Designing a minibinder for a HEPN domain-containing protein

The target is a HEPN domain-containing protein from Actinomycetes.

Target sequence: MKWEQGRVVVDHMIVDGELERVQASREHADRLLEQAKRHVESAEQTCASDPEGAYGMLYDAGRKALWSVLANQGLRPTRQGDHLAVYRAVTAQLDPPMGPQLRPFDRMRRQRHAAEYPQADTPELVSVDVLDDVPKIQAIVHIAEGVLDSMSVF

Starting binder sequence: MDDDDEDDLAEMVEEQMEWLPIMVPLFVDTTEDQAFLPEFAEAFQRIGEEALGRLNGLSLEEQLRELQQAREIFYQAAQLQEMLEALREARRRQ

In silico complex, binder last:
Amino acid sequence: MKWEQGRVVVDHMIVDGELERVQASREHADRLLEQAKRHVESAEQTCASDPEGAYGMLYDAGRKALWSVLANQGLRPTRQGDHLAVYRAVTAQLDPPMGPQLRPFDRMRRQRHAAEYPQADTPELVSVDVLDDVPKIQAIVHIAEGVLDSMSVF
Amino acid sequence: MDDDDEDDLAEMVEEQMEWLPIMVPLFVDTTEDQAFLPEFAEAFQRIGEEALGRLNGLSLEEQLRELQQAREIFYQAAQLQEMLEALREARRRQ
């Protein structure tokens, strides 16, 4: 059964060059999810000594979890679409109702950029910032795992 | 709709029937804050199960309306849960 929610949005993203069709691969999706879980664990272990690096790793876990859904569907972001295309494509297909669980990824995308390119007045990330976002990324991983069997080739 | 392809309507009904059993448990399992409504998860499950239980004997058009209504009720409840999460986040920053 083809997943119907968000299909118009994703079709437009393909036409606009933000996404492209590739060979669908459940094996690739499973590998991305496994990597995402390892990144969460590593972020927890390193956040006390390197909170900025740990935050980037936690963000990458969320990105790979969202990417796993698209990889299973035979889609990938182009250079033009980047990380935002991944978020938009998955959100269009799952929101409503999963917007609350997915939106923290977009906030973290903006916050990760600021942390990697700090200005003199940029607030420093601390370990609690990382730890507060762990459950939000774990929710995204859980959602991705839960929909792979039903969200097959686009 | 009188001349519409009944196969298309049946496919729409089937999609809705598959969506609810997937999305309701995932929403419940990935919601961190349940302080607002202790029986919230059970109520969500009942919305889906009761809608599915009412479909027998209905036309395909009636089945689609029932499923869309259940999905809308679920969306409204999910929006309420989002408001609770936003309130909790604002209090954490203080």
């Amino acid at each position: 059964m083809k997943w119907e929610q968000g299909r118009v949005v994703v079709d437009h993203m393909i036409v606009d060059g933000e996404l492209e069709r590739v060979q669908a691969s459940r094996e690739h999706a499973d590998r991305l999810l496994e990597q995402a879980k390892r990144h969460v664990e590593s972020a927890e272990q390193t956040c006390a000594s390197d909170p900025e690096g740990a935050y980037g790793m936690l963000y990458d876990a969320g990105r790979k979890a969202l990417w796993s859904v698209l990889a299973n569907q035979g889609l990938r972001p182009t250079r033009q679409g980047d990380h935002l295309a991944v978020y938009r494509a998955v959100t269009a297909q799952l929101d409503p109702p999963m917007g609350p669980q997915l939106r923290p990824f977009d906030r973290m995308r903006r916050q990760r950029h600021a942390a990697e390119y700090p200005q003199a007045d940029t607030p420093e990330l601390v370990s609690v910032d990382v730890l507060d976002d762990v459950p939000k990324i774990q929710a995204i991983v859980h959602i991705a795992e839960g929909v792979l069997d039903s969200m097959s080739v686009f | 709709m009188d001349d519409d392809d009944e196969d298309d309507l049946a496919e729409m009904v089937e999609e809705q029937m598959e969506w609810l059993p997937i999305m309701v448990p995932l929403f419940v399992d990935t919601t961190e804050d349940q302080a607002f409504l202790p029986e919230f998860a059970e109520a969500f499950q009942r919305i889906g199960e009761e809608a599915l239980g009412r479909l027998n004997g209905l036309s395909l058009e009636e089945q689609l309306r029932e499923l869309q209504q259940a999905r809308e009720i679920f969306y409204q409840a999910a929006q309420l849960q989002e408001m609770l999460e936003a309130l909790r986040e604002a209090r954490r920053r203080q």

All structures and binding effects described here are predicted by computation, and none has been measured in a laboratory.

Q: What happens with the binder changes E15Q, T31Y, D33I and Y75V? At the start, E15 touches target E4, T31 hydrogen-bonds to target Q101, D33 has no steady partner, and Y75 rests on target P96.

A: Computed binding goes up, and all four changes are kept. Q15 and V75 retain the old partners, while Y31 only grazes target Q101. I33 now lies against target P135, Q138, A139 and H142, and binder D29 gains a hydrogen bond to that histidine. Covering this target helix with a nonpolar side chain may help, though no change is tested alone.

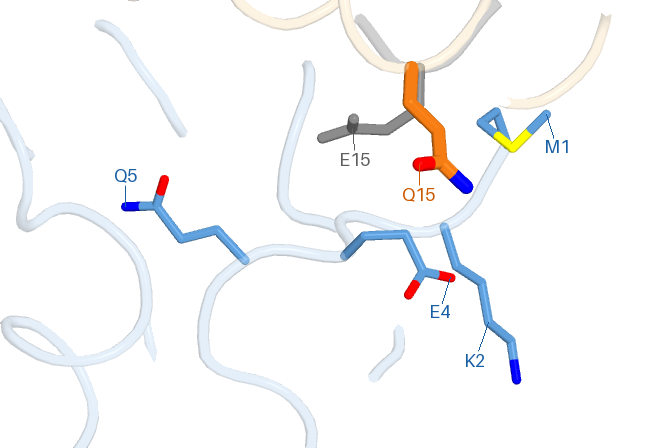
E15Q beside target M1, K2, E4 and Q5, with the old side chain gray, the new one orange and target residues blue. These views use one predicted model apiece and draw its polar contacts as dashes; the discussion ignores those that don't recur across predictions.

Q: How does that design respond to E14R and E82A? Binder E14 touches target M1, and E82 forms a salt bridge with target R103.

A: The variant is expected to be a weaker binder and is dropped. R14 has no steady contact, and A82 touches target P100 instead of R103. Losing the charge pair is a plausible cost.

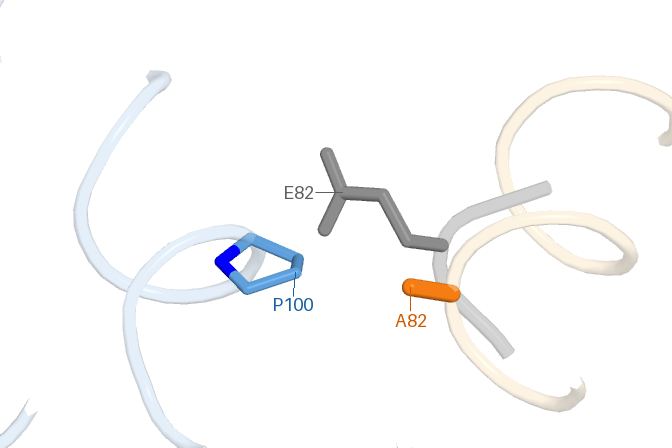
E82A near target P100, with the old binder laid onto the new pose.

Q: What about R71V with Q81L? Binder R71 hydrogen-bonds to target Q5, while Q81 touches target P100 and hydrogen-bonds to target Q101.

A: Computed binding goes down sharply, so neither is kept. Both new residues lose steady contact with the target. Their hydrocarbon side chains cannot form hydrogen bonds, which suggests that one or both polar links matter.

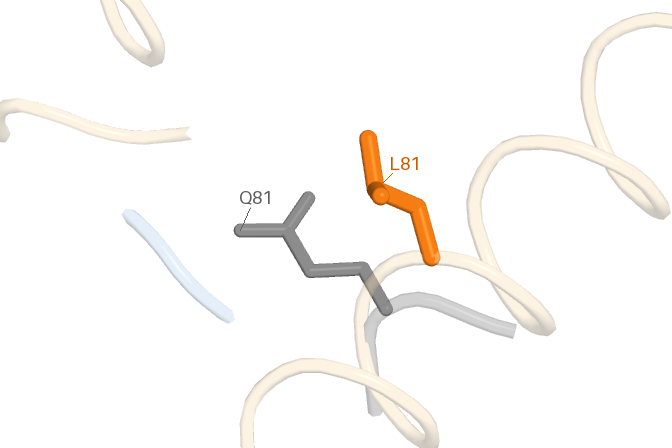
Q81L, with the old binder laid onto the new pose.

Q: What do E18F and A78L do? Binder E18 lies against target M1, and A78 against target P97 and P100.

A: This pair is expected to make a much weaker binder and is set aside. F18 reaches target M1, W3 and S150, and L78 still touches both prolines, but binder Q81 loses its hold on target P100 and Q101. The larger leucine may displace this neighbour, one helical turn away.

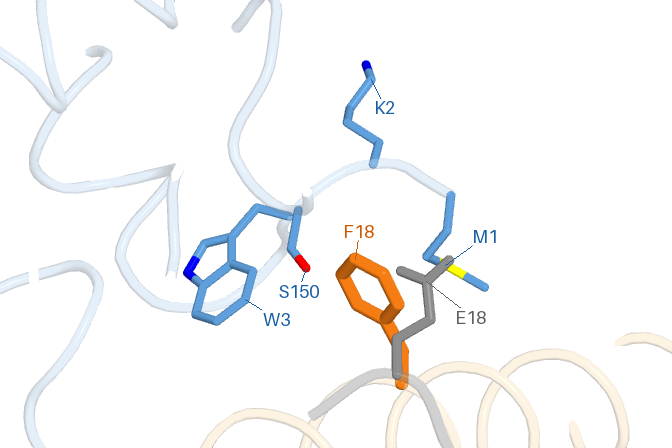
E18F with target M1, K2, W3 and S150.

Q: How do M23L, F27H, D29Q and E82D fare? Binder M23 sits among target W3, L94, P97 and M98, and F27 against target P97, M98 and Q101. D29 hydrogen-bonds to target H142, and E82 pairs with target R103.

A: Computed binding goes far down, and the changes are discarded. Most partners survive, including the salt bridge, so the contacts explain little. Binder W19 does lose target W3, and binder E11 comes near target E4, where like charges may repel.

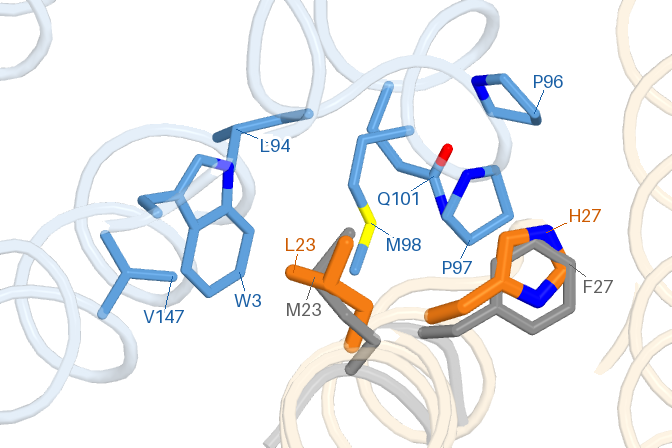
M23L and F27H among target W3, L94, P97, M98 and Q101.

Q: What if M23I comes with L26F? Binder M23 contacts the nonpolar patch of target W3, L94, P97 and M98, and L26 lies over target G146.

A: A much weaker binder is expected, and neither change stays. The variant cannot be placed reliably on the target, so its contacts are unknown. Glycine lets a partner come close, and a ring there may be too bulky. Branched isoleucine may also fit less well than flexible methionine.

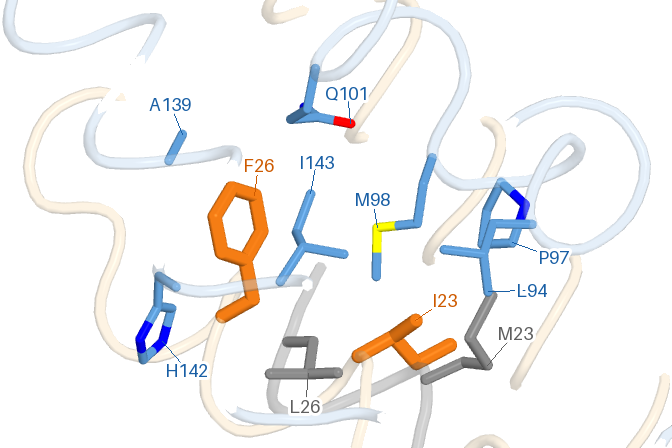
L26F and M23I with target L94, P97, M98, H142 and I143.

Q: What follows from W19Y, I22F, Q81N and E82F? Binder W19 touches target W3 and P97 and hydrogen-bonds to target Q5. I22 meets target S150, Q81 target P100 and Q101, and E82 target R103.

A: Computed binding goes down, leaving the best design so far unchanged. F22 spreads across target M1, W3, V147, S150 and M151. Y19 bonds to the backbone of target P96 instead of Q5, N81 loses contact, and F82 meets target P100 and Q101. The added nonpolar contact apparently does not repay the lost polar links.

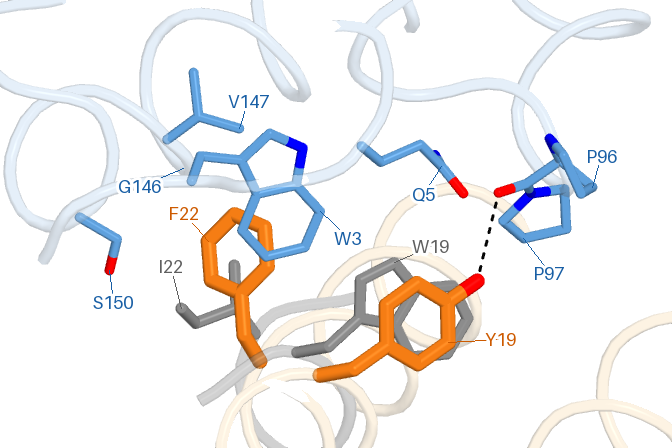
I22F and W19Y near target W3, Q5, P96, V147 and S150.

Q: And I22N, F74Q, A78H and E82V together? Binder I22 touches target S150, F74 grazes target P97, A78 meets target P97 and P100, and E82 pairs with target R103.

A: The variant is expected to be a far weaker binder and is dropped. No dependable bound arrangement emerges. Crowding at the prolines and removal of the acid facing target R103 are possible causes, but they cannot be separated.

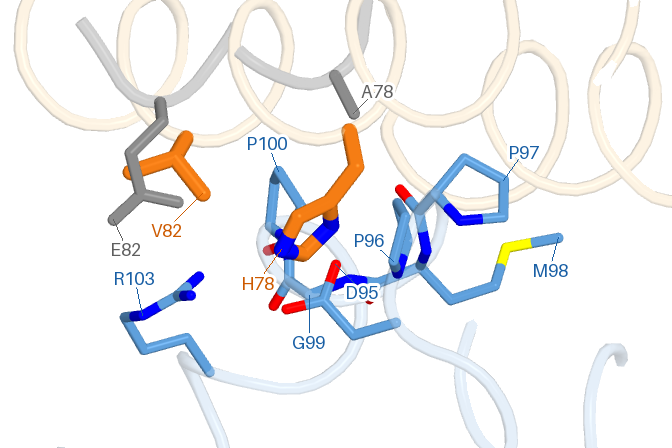
E82V and A78H near target P97, P100 and R103, with the variant laid onto the earlier design's pose.

Q: What is the effect of I22V and Q45R? Binder I22 touches target S150, while Q45, on the second helix, has no steady target contact.

A: Computed binding goes up, and both carry forward. V22 now rests against target W3, and R45 still has no partner. The smaller side chain may settle better beside the tryptophan, although an indirect effect of the arginine is also possible.

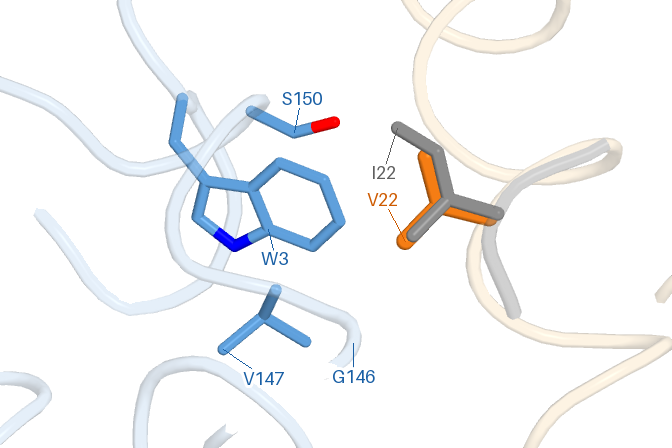
I22V with target W3, G146, V147 and S150.

Q: Where do D29G and Q81V lead? Binder D29 hydrogen-bonds to target H142, and Q81 bonds to target Q101 while touching target P100.

A: The expected result is a weaker binder, so both are discarded. G29 hardly reaches the histidine, V81 loses contact, and binder T30 also loses its bond to target Q101. The missing hydrogen bonds probably contribute, and glycine may loosen the helix.

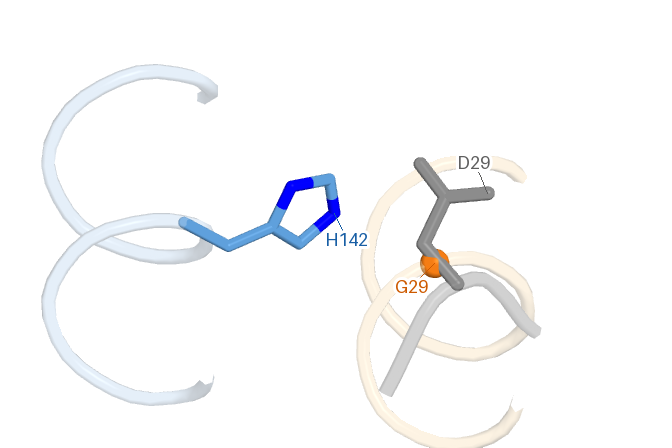
D29G beside target H142.

Q: What comes of D2S and E18Q? Binder D2 is in a loop with no steady target contact, and E18 now lies against target W3.

A: This variant is expected to be a stronger binder and becomes the best design so far. S2 remains unengaged, while Q18 keeps target W3 and adds hydrogen bonds to the backbone of target K2 and E4. Glutamine's amide can donate hydrogen bonds where charged glutamate cannot, which may explain the gain.

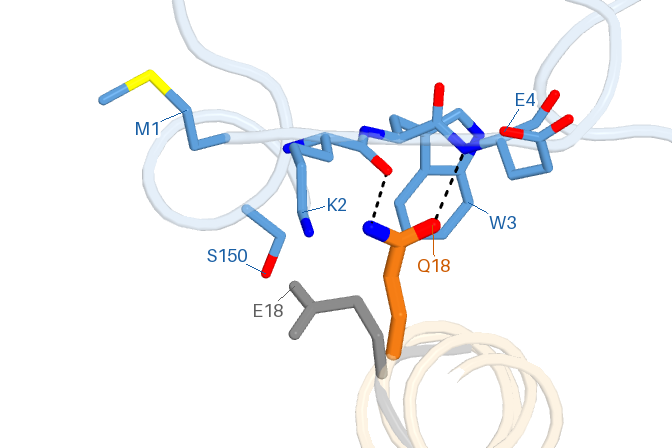
E18Q with target M1, K2, W3, E4 and S150.

Q: How about Q34M and E89D? Binder Q34 touches target A139, and E89 has no steady partner.

A: Computed binding goes down, and the pair is left behind. Neither new residue holds the target. Binder F27 loses target M98 and Q101, and binder T30's bond to that glutamine switches to a backbone one, suggesting that this end of the first helix shifts.

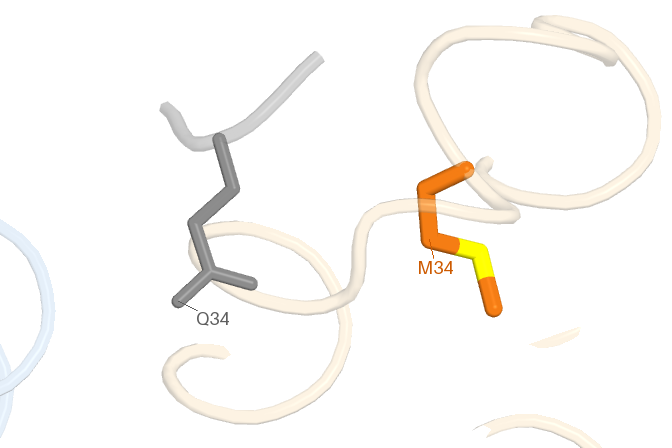
Q34M, with the old binder laid onto the new pose.

Q: What do M23Q and A86E bring? Binder M23 occupies the patch of target W3, L94, P97 and M98, while A86 makes no steady contact.

A: They are expected to give a weaker binder and are not kept. Q23 retains the patch and hydrogen-bonds to target Q5 and the backbone of target P96, but binder R71 loses its own bond to that glutamine. Burying an amide among nonpolar groups may cost more than the new bonds return.

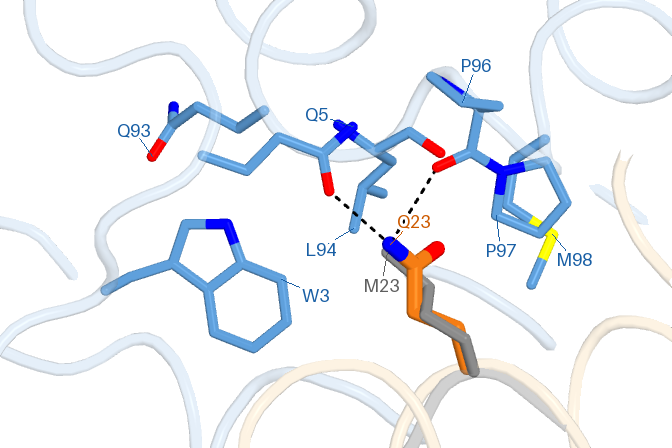
M23Q among target W3, Q5, L94, P96, P97 and M98.

Q: What happens with V22L, M23A, F74Y and Q81H? Binder V22 touches target W3, M23 fills the nonpolar patch, F74 grazes target P97, and Q81 engages target P100 and Q101.

A: Computed binding goes down steeply, and none is retained. L22 moves to target V147, A23 and Y74 touch only target P97, and H81 keeps target P100 without the bond to Q101. A largely vacated patch is one likely contributor.

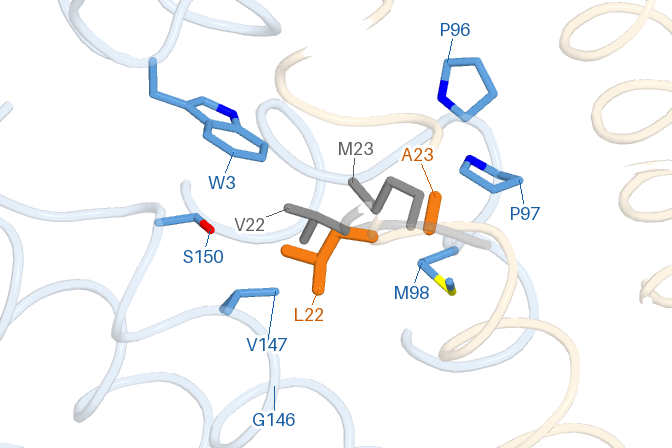
M23A and V22L near target W3, P97, M98 and V147.

Q: How does L26Y fare with E82Q? Binder L26 covers target G146, and E82 makes the salt bridge to target R103.

A: The variant is expected to be a much weaker binder and is set aside. Its position on the target is uncertain, as it was for the variant containing L26F. That fits the idea that a ring is too large here, but neutral Q82 also cannot form a salt bridge.

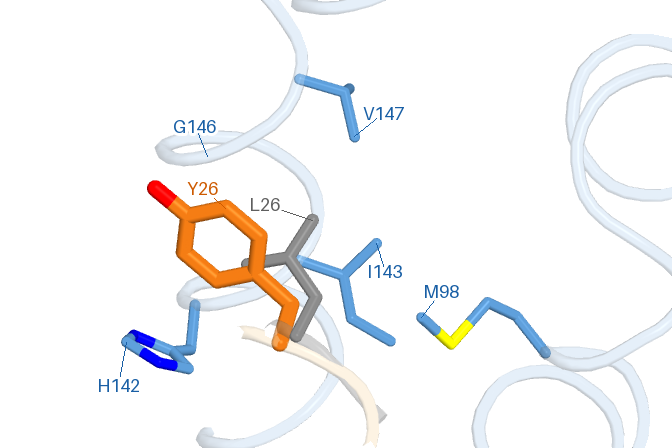
L26Y with target M98, H142, I143, G146 and V147.

Q: What if M23Q is paired with D8E? Binder D8 has no steady contact, and M23 still sits against target W3, L94, P97 and M98.

A: Computed binding goes down, so neither is adopted. E8 remains unengaged, and Q23 keeps the patch while bonding to target Q5. This time binder R71 keeps its bond, which points to the polar side chain at position 23 as the likely problem in both M23Q variants.

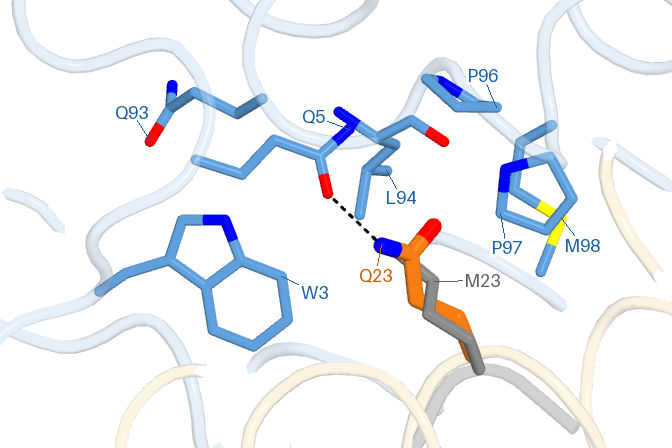
M23Q beside target W3, Q5, L94, P97 and M98.

The best design overall carries D2S, E15Q, E18Q, I22V, T31Y, D33I, Q45R and Y75V. It is expected to be a much stronger binder than the start, and its interface is predicted with confidence.

Final binder sequence: MSDDDEDDLAEMVEQQMQWLPVMVPLFVDTYEIQAFLPEFAEAFRRIGEEALGRLNGLSLEEQLRELQQAREIFVQAAQLQEMLEALREARRRQ

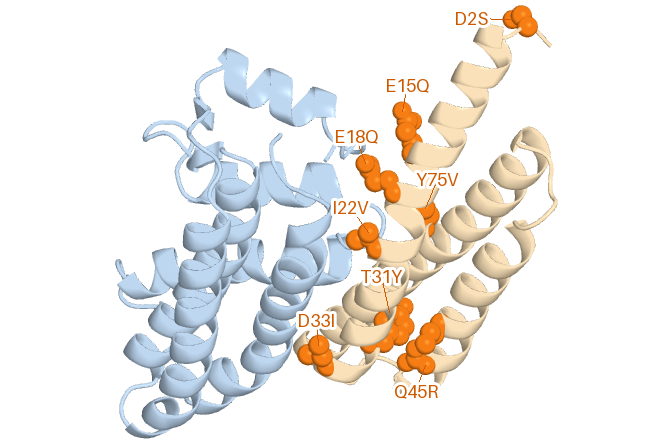
The final complex, with the target pale blue, the binder pale orange and side chains that differ from the start as orange spheres.

On the binder's first helix, the predictions favor closely fitted nonpolar side chains: W19 by target P97, V22 by target W3, M23 in the patch of target W3, L94, P97 and M98, L26 over target G146, and I33 by target A139. Around these they favor hydrogen bonds from Q18 to the backbone of target K2 and E4, from D29 to target H142, and from T30 to target Q101.

On the third helix, they favor a small A78 against the target prolines and long polar side chains: R71 for target Q5, Q81 for target Q101, and the acids E82 and E85 for target R103 and K136. They disfavor variants that replace M23, Q81 or E82, put a ring at position 26, or add bulk at position 78. Because the changes always come in groups, each of these preferences is an inference.